Scientist: What is the target, and where does the binder sit?

Colleague: It is a response regulator transcription factor from Actinomycetes, possibly just one domain of it. The site is a mostly helical surface with adjoining loops, and the binder, an 87-residue minibinder, meets it with helices 1 and 3. The structures and outcomes here are all computed predictions, and no binding has been measured.

Scientist: The target sequence is: MVLWYGLAEKVEAAGQAPSQARSPGPLTRREQQIAELVAQGFTNKKIAATLAISQRTVDAHVEHIMVKLGFTSRAQIAAWITENLTKPRT

The starting binder, our first reference, is: DSLLKKFKSEREIRDAMFYLAEEFFDVVEEFERGPSPELLEKLKELRDRMEEIADLVKDKKLRRLLRKVIEAFDEVIEEFERARRRQ

Folding the sequences together gives this model.
């Protein structure tokens, strides 16, 4: 169950920056907004209220983000965001 | 089916799935700004195509995870159908 890890690695190999923060990376702008709020400990309900979208839409985003990043839990999203936001190596 | 013959590798299948999911979210954003039956139909069409393509994924674990995503999309569609009736 690591095929999109392999896919992401092939794309990143072309860029040679596997942990780049500004990368067009796997997440869209909206997905990154949601992932950042997850990292801050917001519930999906609070995220929905913050972004003025339905909770069902937030639920769908979180599921998609997990599959896109190869995660099985939202705690892994939070860890990934924290690591990416605190990587100052440029 | 001609779509099945167009996908030569599992990589192409996964790329198509993620592309369709991103398009789904773009249409969701548009629907939230201005609900319409046309946008709702487009959401259903995208969900149906994702379901067809998800069946082509040979990795059973990935296929199951993608189906969970599609299920979440179904919940969004259902919510939008209810919202239109409440008007």
């Amino acid at each position: 169950m690591v095929l999109w890890y392999g896919l992401a690695e092939k794309v990143e190999a072309a860029g040679q920056a596997p942990s780049q923060a500004r990368s067009p990376g796997p997440l869209t702008r909206r997905e990154q907004q949601i992932a950042e709020l997850v990292a801050q400990g917001f519930t999906n309900k609070k995220i929905a209220a913050t972004l003025a979208i339905s909770q069902r839409t937030v639920d769908a985003h979180v599921e998609h983000i997990m599959v896109k990043l190869g995660f099985t839990s939202r705690a892994q999203i939070a860890a990934w965001i924290t690591e990416n936001l605190t990587k100052p190596r440029t | 089916d001609s779509l099945l013959k167009k996908f030569k590798s599992e990589r192409e299948i996964r790329d198509a799935m993620f592309y369709l999911a991103e398009e789904f979210f773009d249409v969701v954003e548009e629907f939230e700004r201005g609900p319409s039956p046309e946008l709702l139909e487009k959401l259903k069409e995208l969900r149906d195509r994702m379901e067809e393509i998800a069946d082509l994924v040979k990795d059973k674990k990935l296929r199951r995870l993608l189906r969970k995503v599609i299920e979440a999309f179904d919940e969004v569609i259902e919510e939008f159908e209810r919202a239109r009736r409440r008007q």

What does L62E do in binder helix 3?

Colleague: Predicted affinity is about unchanged, so the reference stays. Leucine only grazes target V67, and glutamate finds no lasting partner. The binder repositions, bringing its A72 against target E63. There seems to be little to lose at 62 in this arrangement.

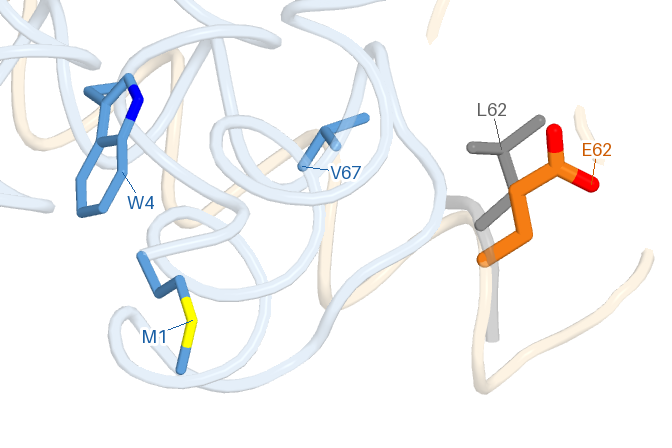
L62E near target M1, W4 and V67, with the old side chain gray, the new one orange and target residues blue. Throughout, dashed lines are the polar contacts of just the one model drawn; the text follows the consensus of the predictions, so the two can differ.

Scientist: What about D59I+V69Q?

Colleague: Predicted affinity increases, and this becomes the reference. Binder loop position 59 has no stable target contact either way. In helix 3, valine lies against target E63, H64 and V67; glutamine keeps the latter two and hydrogen-bonds to H64. Its amide is a plausible source of the gain, though the edits aren't separated.

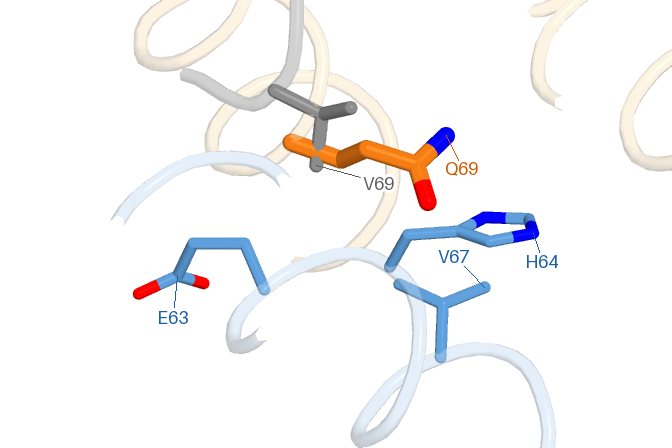
V69Q with target E63, H64 and V67.

Scientist: And F18Y+L62I?

Colleague: That comes out far behind in the prediction, with no reliable placement of the binder. In the reference, F18 in helix 1 rests against target W4, H64 and K68, and binder L62 also meets W4. An added hydroxyl or a differently branched side chain might disturb that packing.

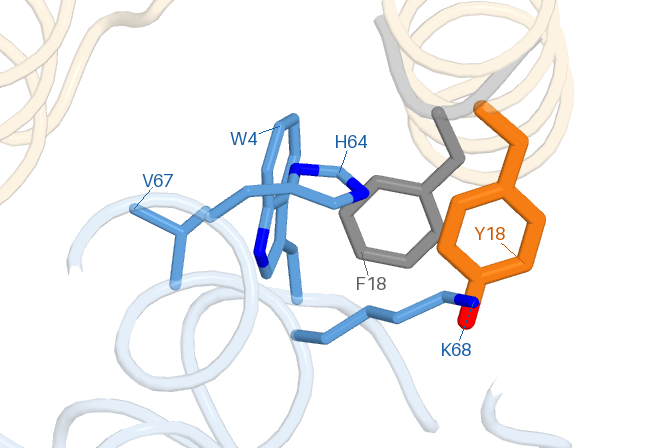
F18Y laid onto the earlier pose, beside target W4, H64, V67 and K68.

Scientist: How does A21G+Q69V fare?

Colleague: Predicted affinity decreases sharply. Binder A21, in helix 1, sits against target H64, which glycine hardly reaches. Valine at 69 gives up the hydrogen bond and touches target E63 instead. As the binder moves, its F18 also leaves H64, so the loosened hold on that histidine may explain the drop.

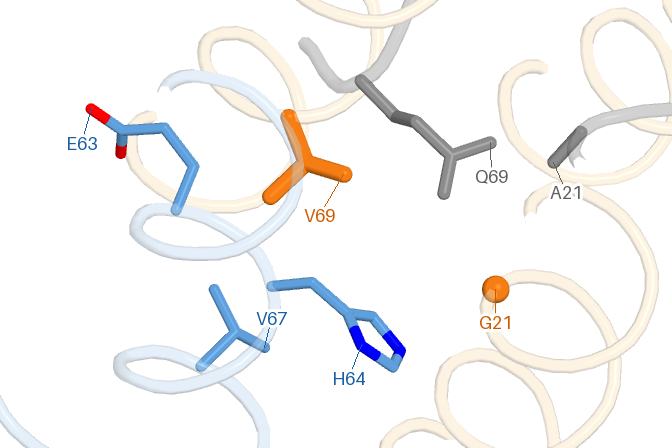
Q69V and A21G with target E63, H64 and V67.

Scientist: What happens with F25W+E32K, both in helix 1?

Colleague: It falls far behind in the prediction, and the binding arrangement is uncertain. Binder F25 fits against target A60, H61 and H64, where tryptophan may be too large. Binder E32 only brushes target I53, S54 and T57, but lysine reverses its charge. Either could be responsible.

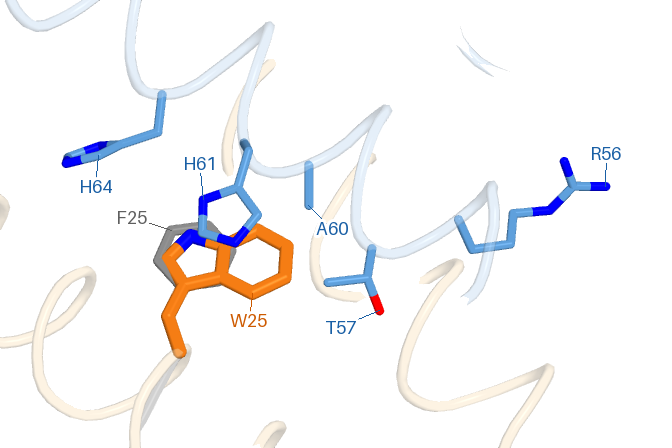
F25W laid onto the earlier pose, beside target R56, T57, A60, H61 and H64.

Scientist: Take R11H+A21Q.

Colleague: There is a large decrease in predicted affinity. Binder position 11 stays off the target. Q21 keeps alanine's contact with target H64 and adds a hydrogen bond, while the binder shifts and its K68 pairs with target E63. These gains don't explain the loss, though the larger side chain may force a poorer fit.

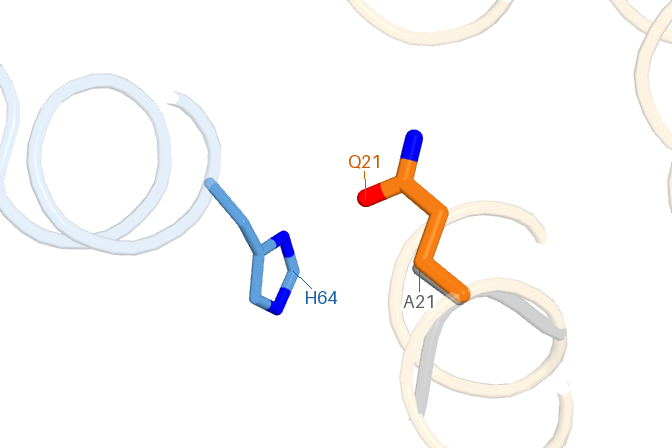
A21Q beside target H64, with the old binder laid onto the new pose.

Scientist: What of F18I+F25L?

Colleague: This comes out ahead in the prediction and is the new reference. Binder I18 keeps target H64 and K68 but leaves W4, and L25 retains A60, H61 and H64. Binder E22 now touches and hydrogen-bonds to target H64, and binder R14 bonds to the backbone of target K68. Smaller hydrophobic side chains may together let helix 1 settle better.

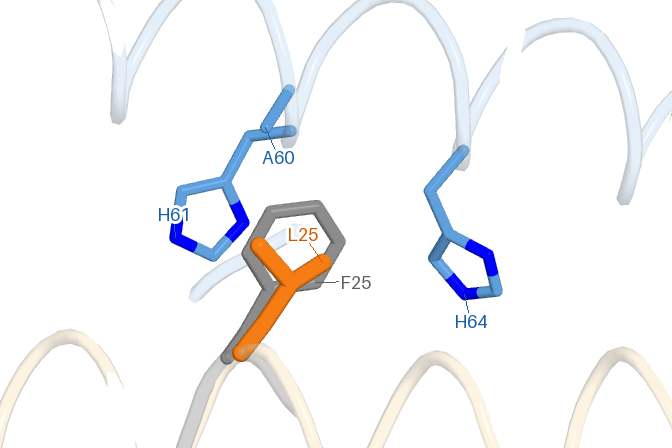
F25L with target A60, H61 and H64, the old binder laid onto the new pose.

Scientist: Then E29D+L62E?

Colleague: Predicted affinity decreases. In helix 1, binder E29 forms a salt bridge with target R30 and a hydrogen bond with H61. Aspartate keeps both as the binder shifts, and position 62 has no lasting contact before or after. The contacts leave the loss unexplained.

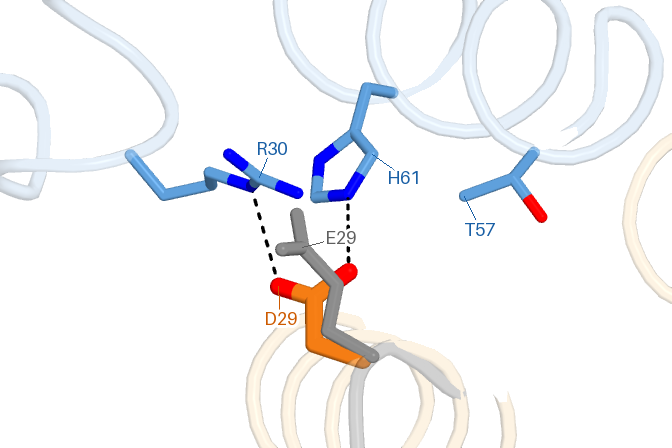
E29D with target R30, T57 and H61, the old binder laid onto the new pose.

Scientist: How about M17F+V28A in helix 1?

Colleague: The prediction is roughly level, so neither edit is kept. Binder position 17 stays clear of the target, and alanine loses valine's contact with target T57. Binder E29 and E32 gain packing against target I53 and S54, respectively, while binder Q69 trades target V67 for a bond to the A60 backbone. These changes may cancel.

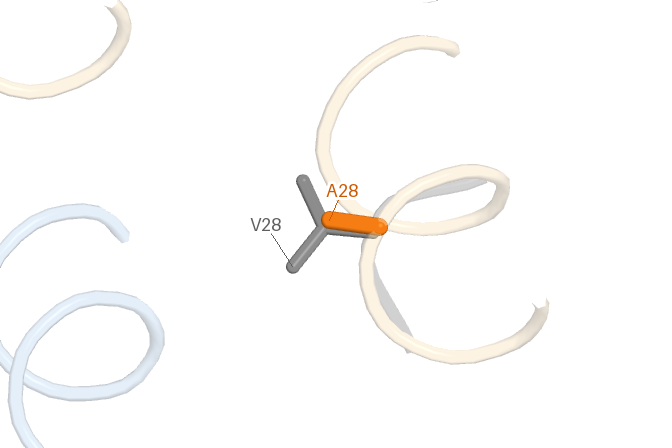
V28A with the old binder laid onto the new pose and no target residue close enough to draw.

Scientist: And E29D alone?

Colleague: It comes out behind in the prediction. The salt bridge to target R30 survives, but the bond to H61 goes as the binder moves. That bond persists in the paired variant, which also loses, so it may not be the whole story. Glutamate's extra carbon perhaps allows a more comfortable reach.

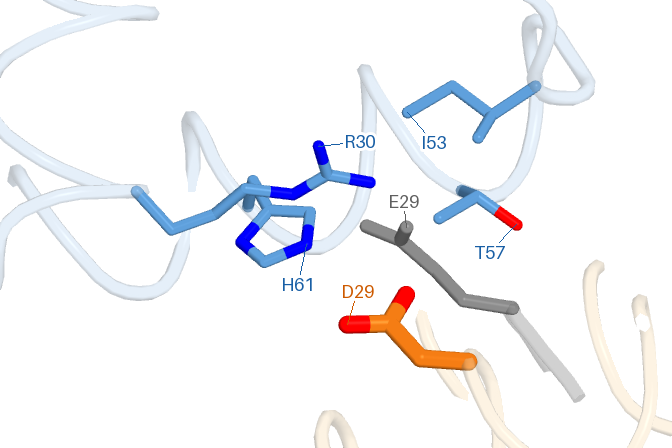
E29D with target R30, I53, T57 and H61.

Scientist: What does D15N+E22D give?

Colleague: A decrease in predicted affinity. Binder position 15 makes no stable target contact. D22 keeps the salt bridge to target K68 and the hydrogen bond to H64, and remains near the like-charged target E31. However, both it and binder Q69 stop packing against H64, which suggests that length matters as well as charge.

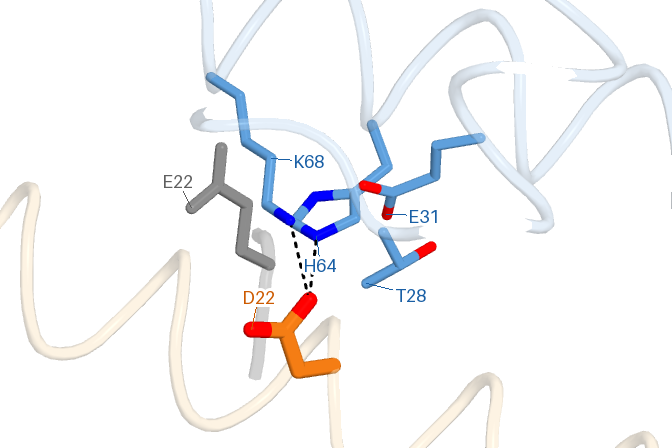
E22D with target T28, E31, H64 and K68.

Scientist: And L25K+E32L?

Colleague: The variant lands far behind in the prediction, with no dependable arrangement. Lysine puts a charge where binder L25 nestles against target A60, H61 and H64. Binder E32 by now hydrogen-bonds to target S54 and T57, which a leucine side chain cannot do. Both changes are plausibly costly.

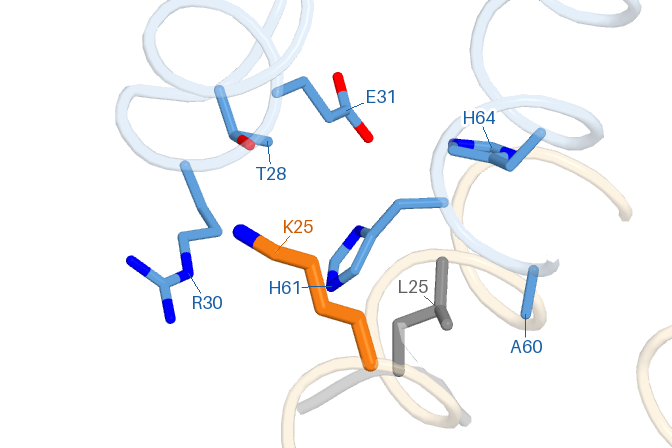
L25K laid onto the earlier pose, near target R30, A60, H61 and H64.

Scientist: Where does E12I+E22K land?

Colleague: Predicted affinity decreases greatly. Binder position 12 remains off the target. Lysine at 22 might seem to suit nearby target E31, but it loses H64 and K68 and merely skims target Y5. The displaced binder also loses its R14 and Q69 hydrogen bonds. Pairing with target K68 seems to matter more than avoiding E31.

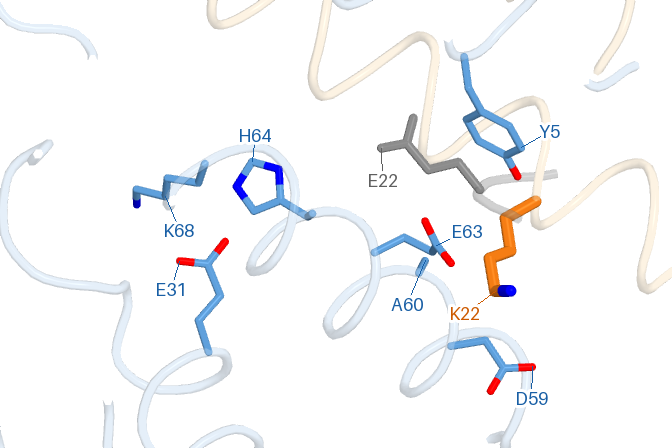
E22K with target residues including Y5, E31, H64 and K68.

Scientist: What about V28A alone?

Colleague: Predicted affinity increases, making this the reference. Alanine gives up target T57, yet binder E29 gains packing against target I53, and binder E32 against S54. Trimming the side chain probably lets its neighbours approach. The earlier level result suggests that M17F offsets this benefit.

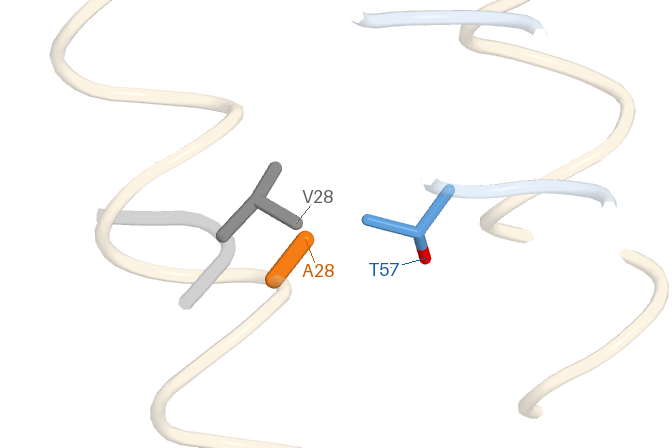
V28A beside target T57.

Scientist: How does D15N+Q69V do?

Colleague: It trails far behind in the prediction. Binder position 15 again has no target partner. Valine loses glutamine's contacts with target H64 and V67, and the binder moves, pulling its E22 off H64 too. Both variants that restore valine do badly, which points to Q69, although each carries another edit.

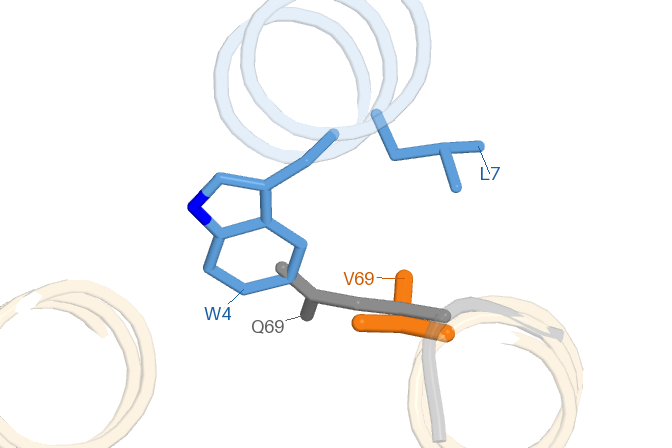
Q69V with target W4 and L7, the old binder laid onto the new pose.

Scientist: And E29D+E32D?

Colleague: Predicted affinity decreases. Binder D32 keeps glutamate's contacts with target I53, S54 and T57. D29 holds target R30 and H61 but leaves I53, and binder R33 comes near target R30, a potentially repulsive pairing. Since E29D loses on its own, E32D needn't be at fault.

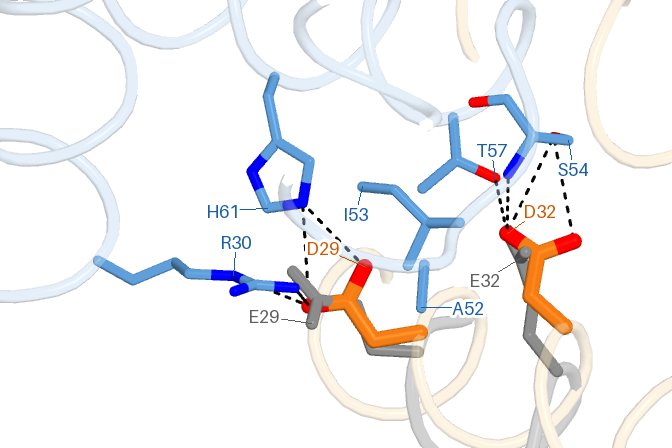
E32D and E29D with target R30, I53, S54, T57 and H61.

Scientist: What comes of A21H+E22Y?

Colleague: A steep decrease in predicted affinity, and the binder has no trustworthy placement. Both binder positions lie against target H64, where the rings could cause crowding. Tyrosine also lacks the charge for a salt bridge with target K68.

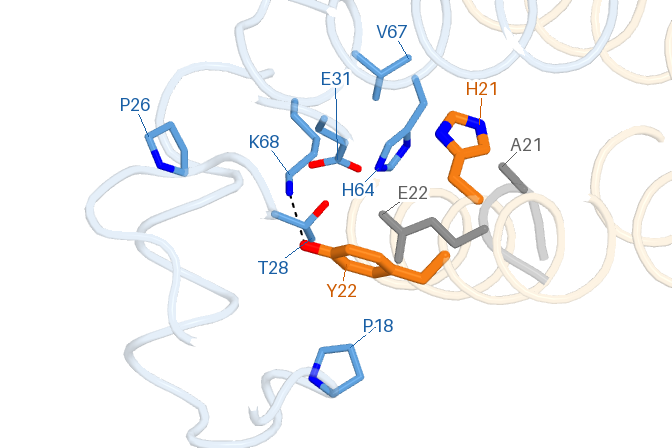
E22Y and A21H with target residues including E31, H64, V67 and K68.

Scientist: And L25F+L65M?

Colleague: This comes out well behind in the prediction, a large loss. Binder F25 keeps target A60, H61 and H64, while position 65 in helix 3 swaps target L3 and T72 for V67. Binder E75 and E79 gain contacts with target R56 and S54, but binder E22 loses H64. Phenylalanine is tolerated in earlier references, so the surrounding edits or methionine may matter.

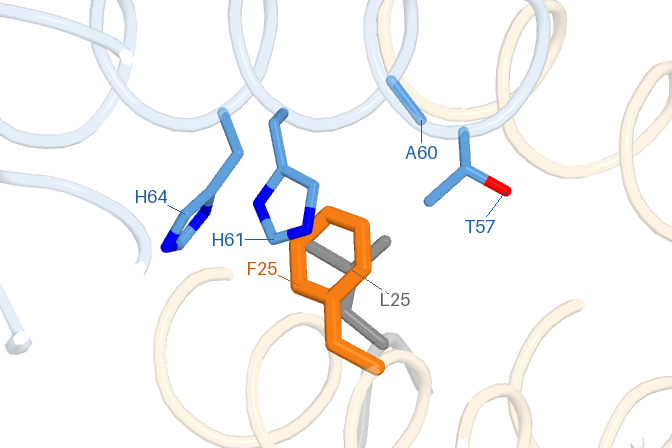
L25F with target T57, A60, H61 and H64, the old binder laid onto the new pose.

Scientist: Which design is best overall?

Colleague: The one carrying F18I+F25L+V28A+D59I+V69Q. It comes out far ahead of the start in the prediction, with a confidently modelled interface.

Its sequence is: DSLLKKFKSEREIRDAMIYLAEEFLDVAEEFERGPSPELLEKLKELRDRMEEIADLVKIKKLRRLLRKQIEAFDEVIEEFERARRRQ

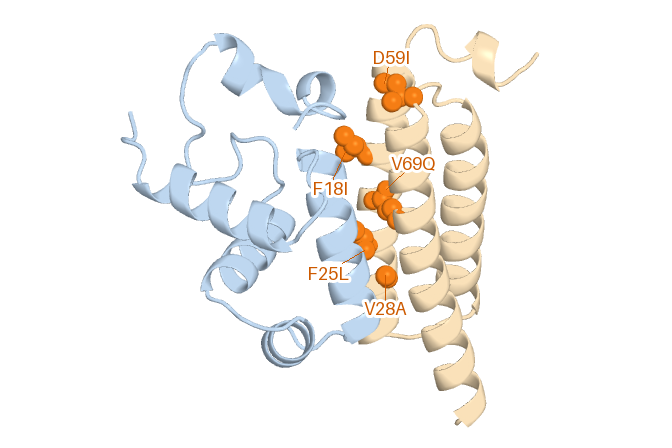
The final complex, with the target pale blue, the binder pale orange and side chains that differ from the start as orange spheres.

Scientist: So what does this target want from a binder?

Colleague: The predictions favor surrounding target H64 with a small binder A21, a medium-sized hydrophobic L25, and the hydrogen-bonding E22 and Q69. Binder E22 also pairs with target K68, beside the hydrophobic binder I18. Further along, they favor glutamate at 29 for target R30 and H61, a hydrogen-bonding acid at 32 for target S54 and T57, and alanine at 28 to make room.

In the modelled helix 3, binder leucines 62, 65 and 66 cover target L3, W4 and T72, binder A72 and F73 meet target A60, and binder E75 pairs with target R56, though most of these positions go untested.

The predictions disfavor aspartate at 29. From paired edits, they also argue against glycine or bulk at 21, shortening or removing the acid at 22, tryptophan or lysine at 25, and valine at 69.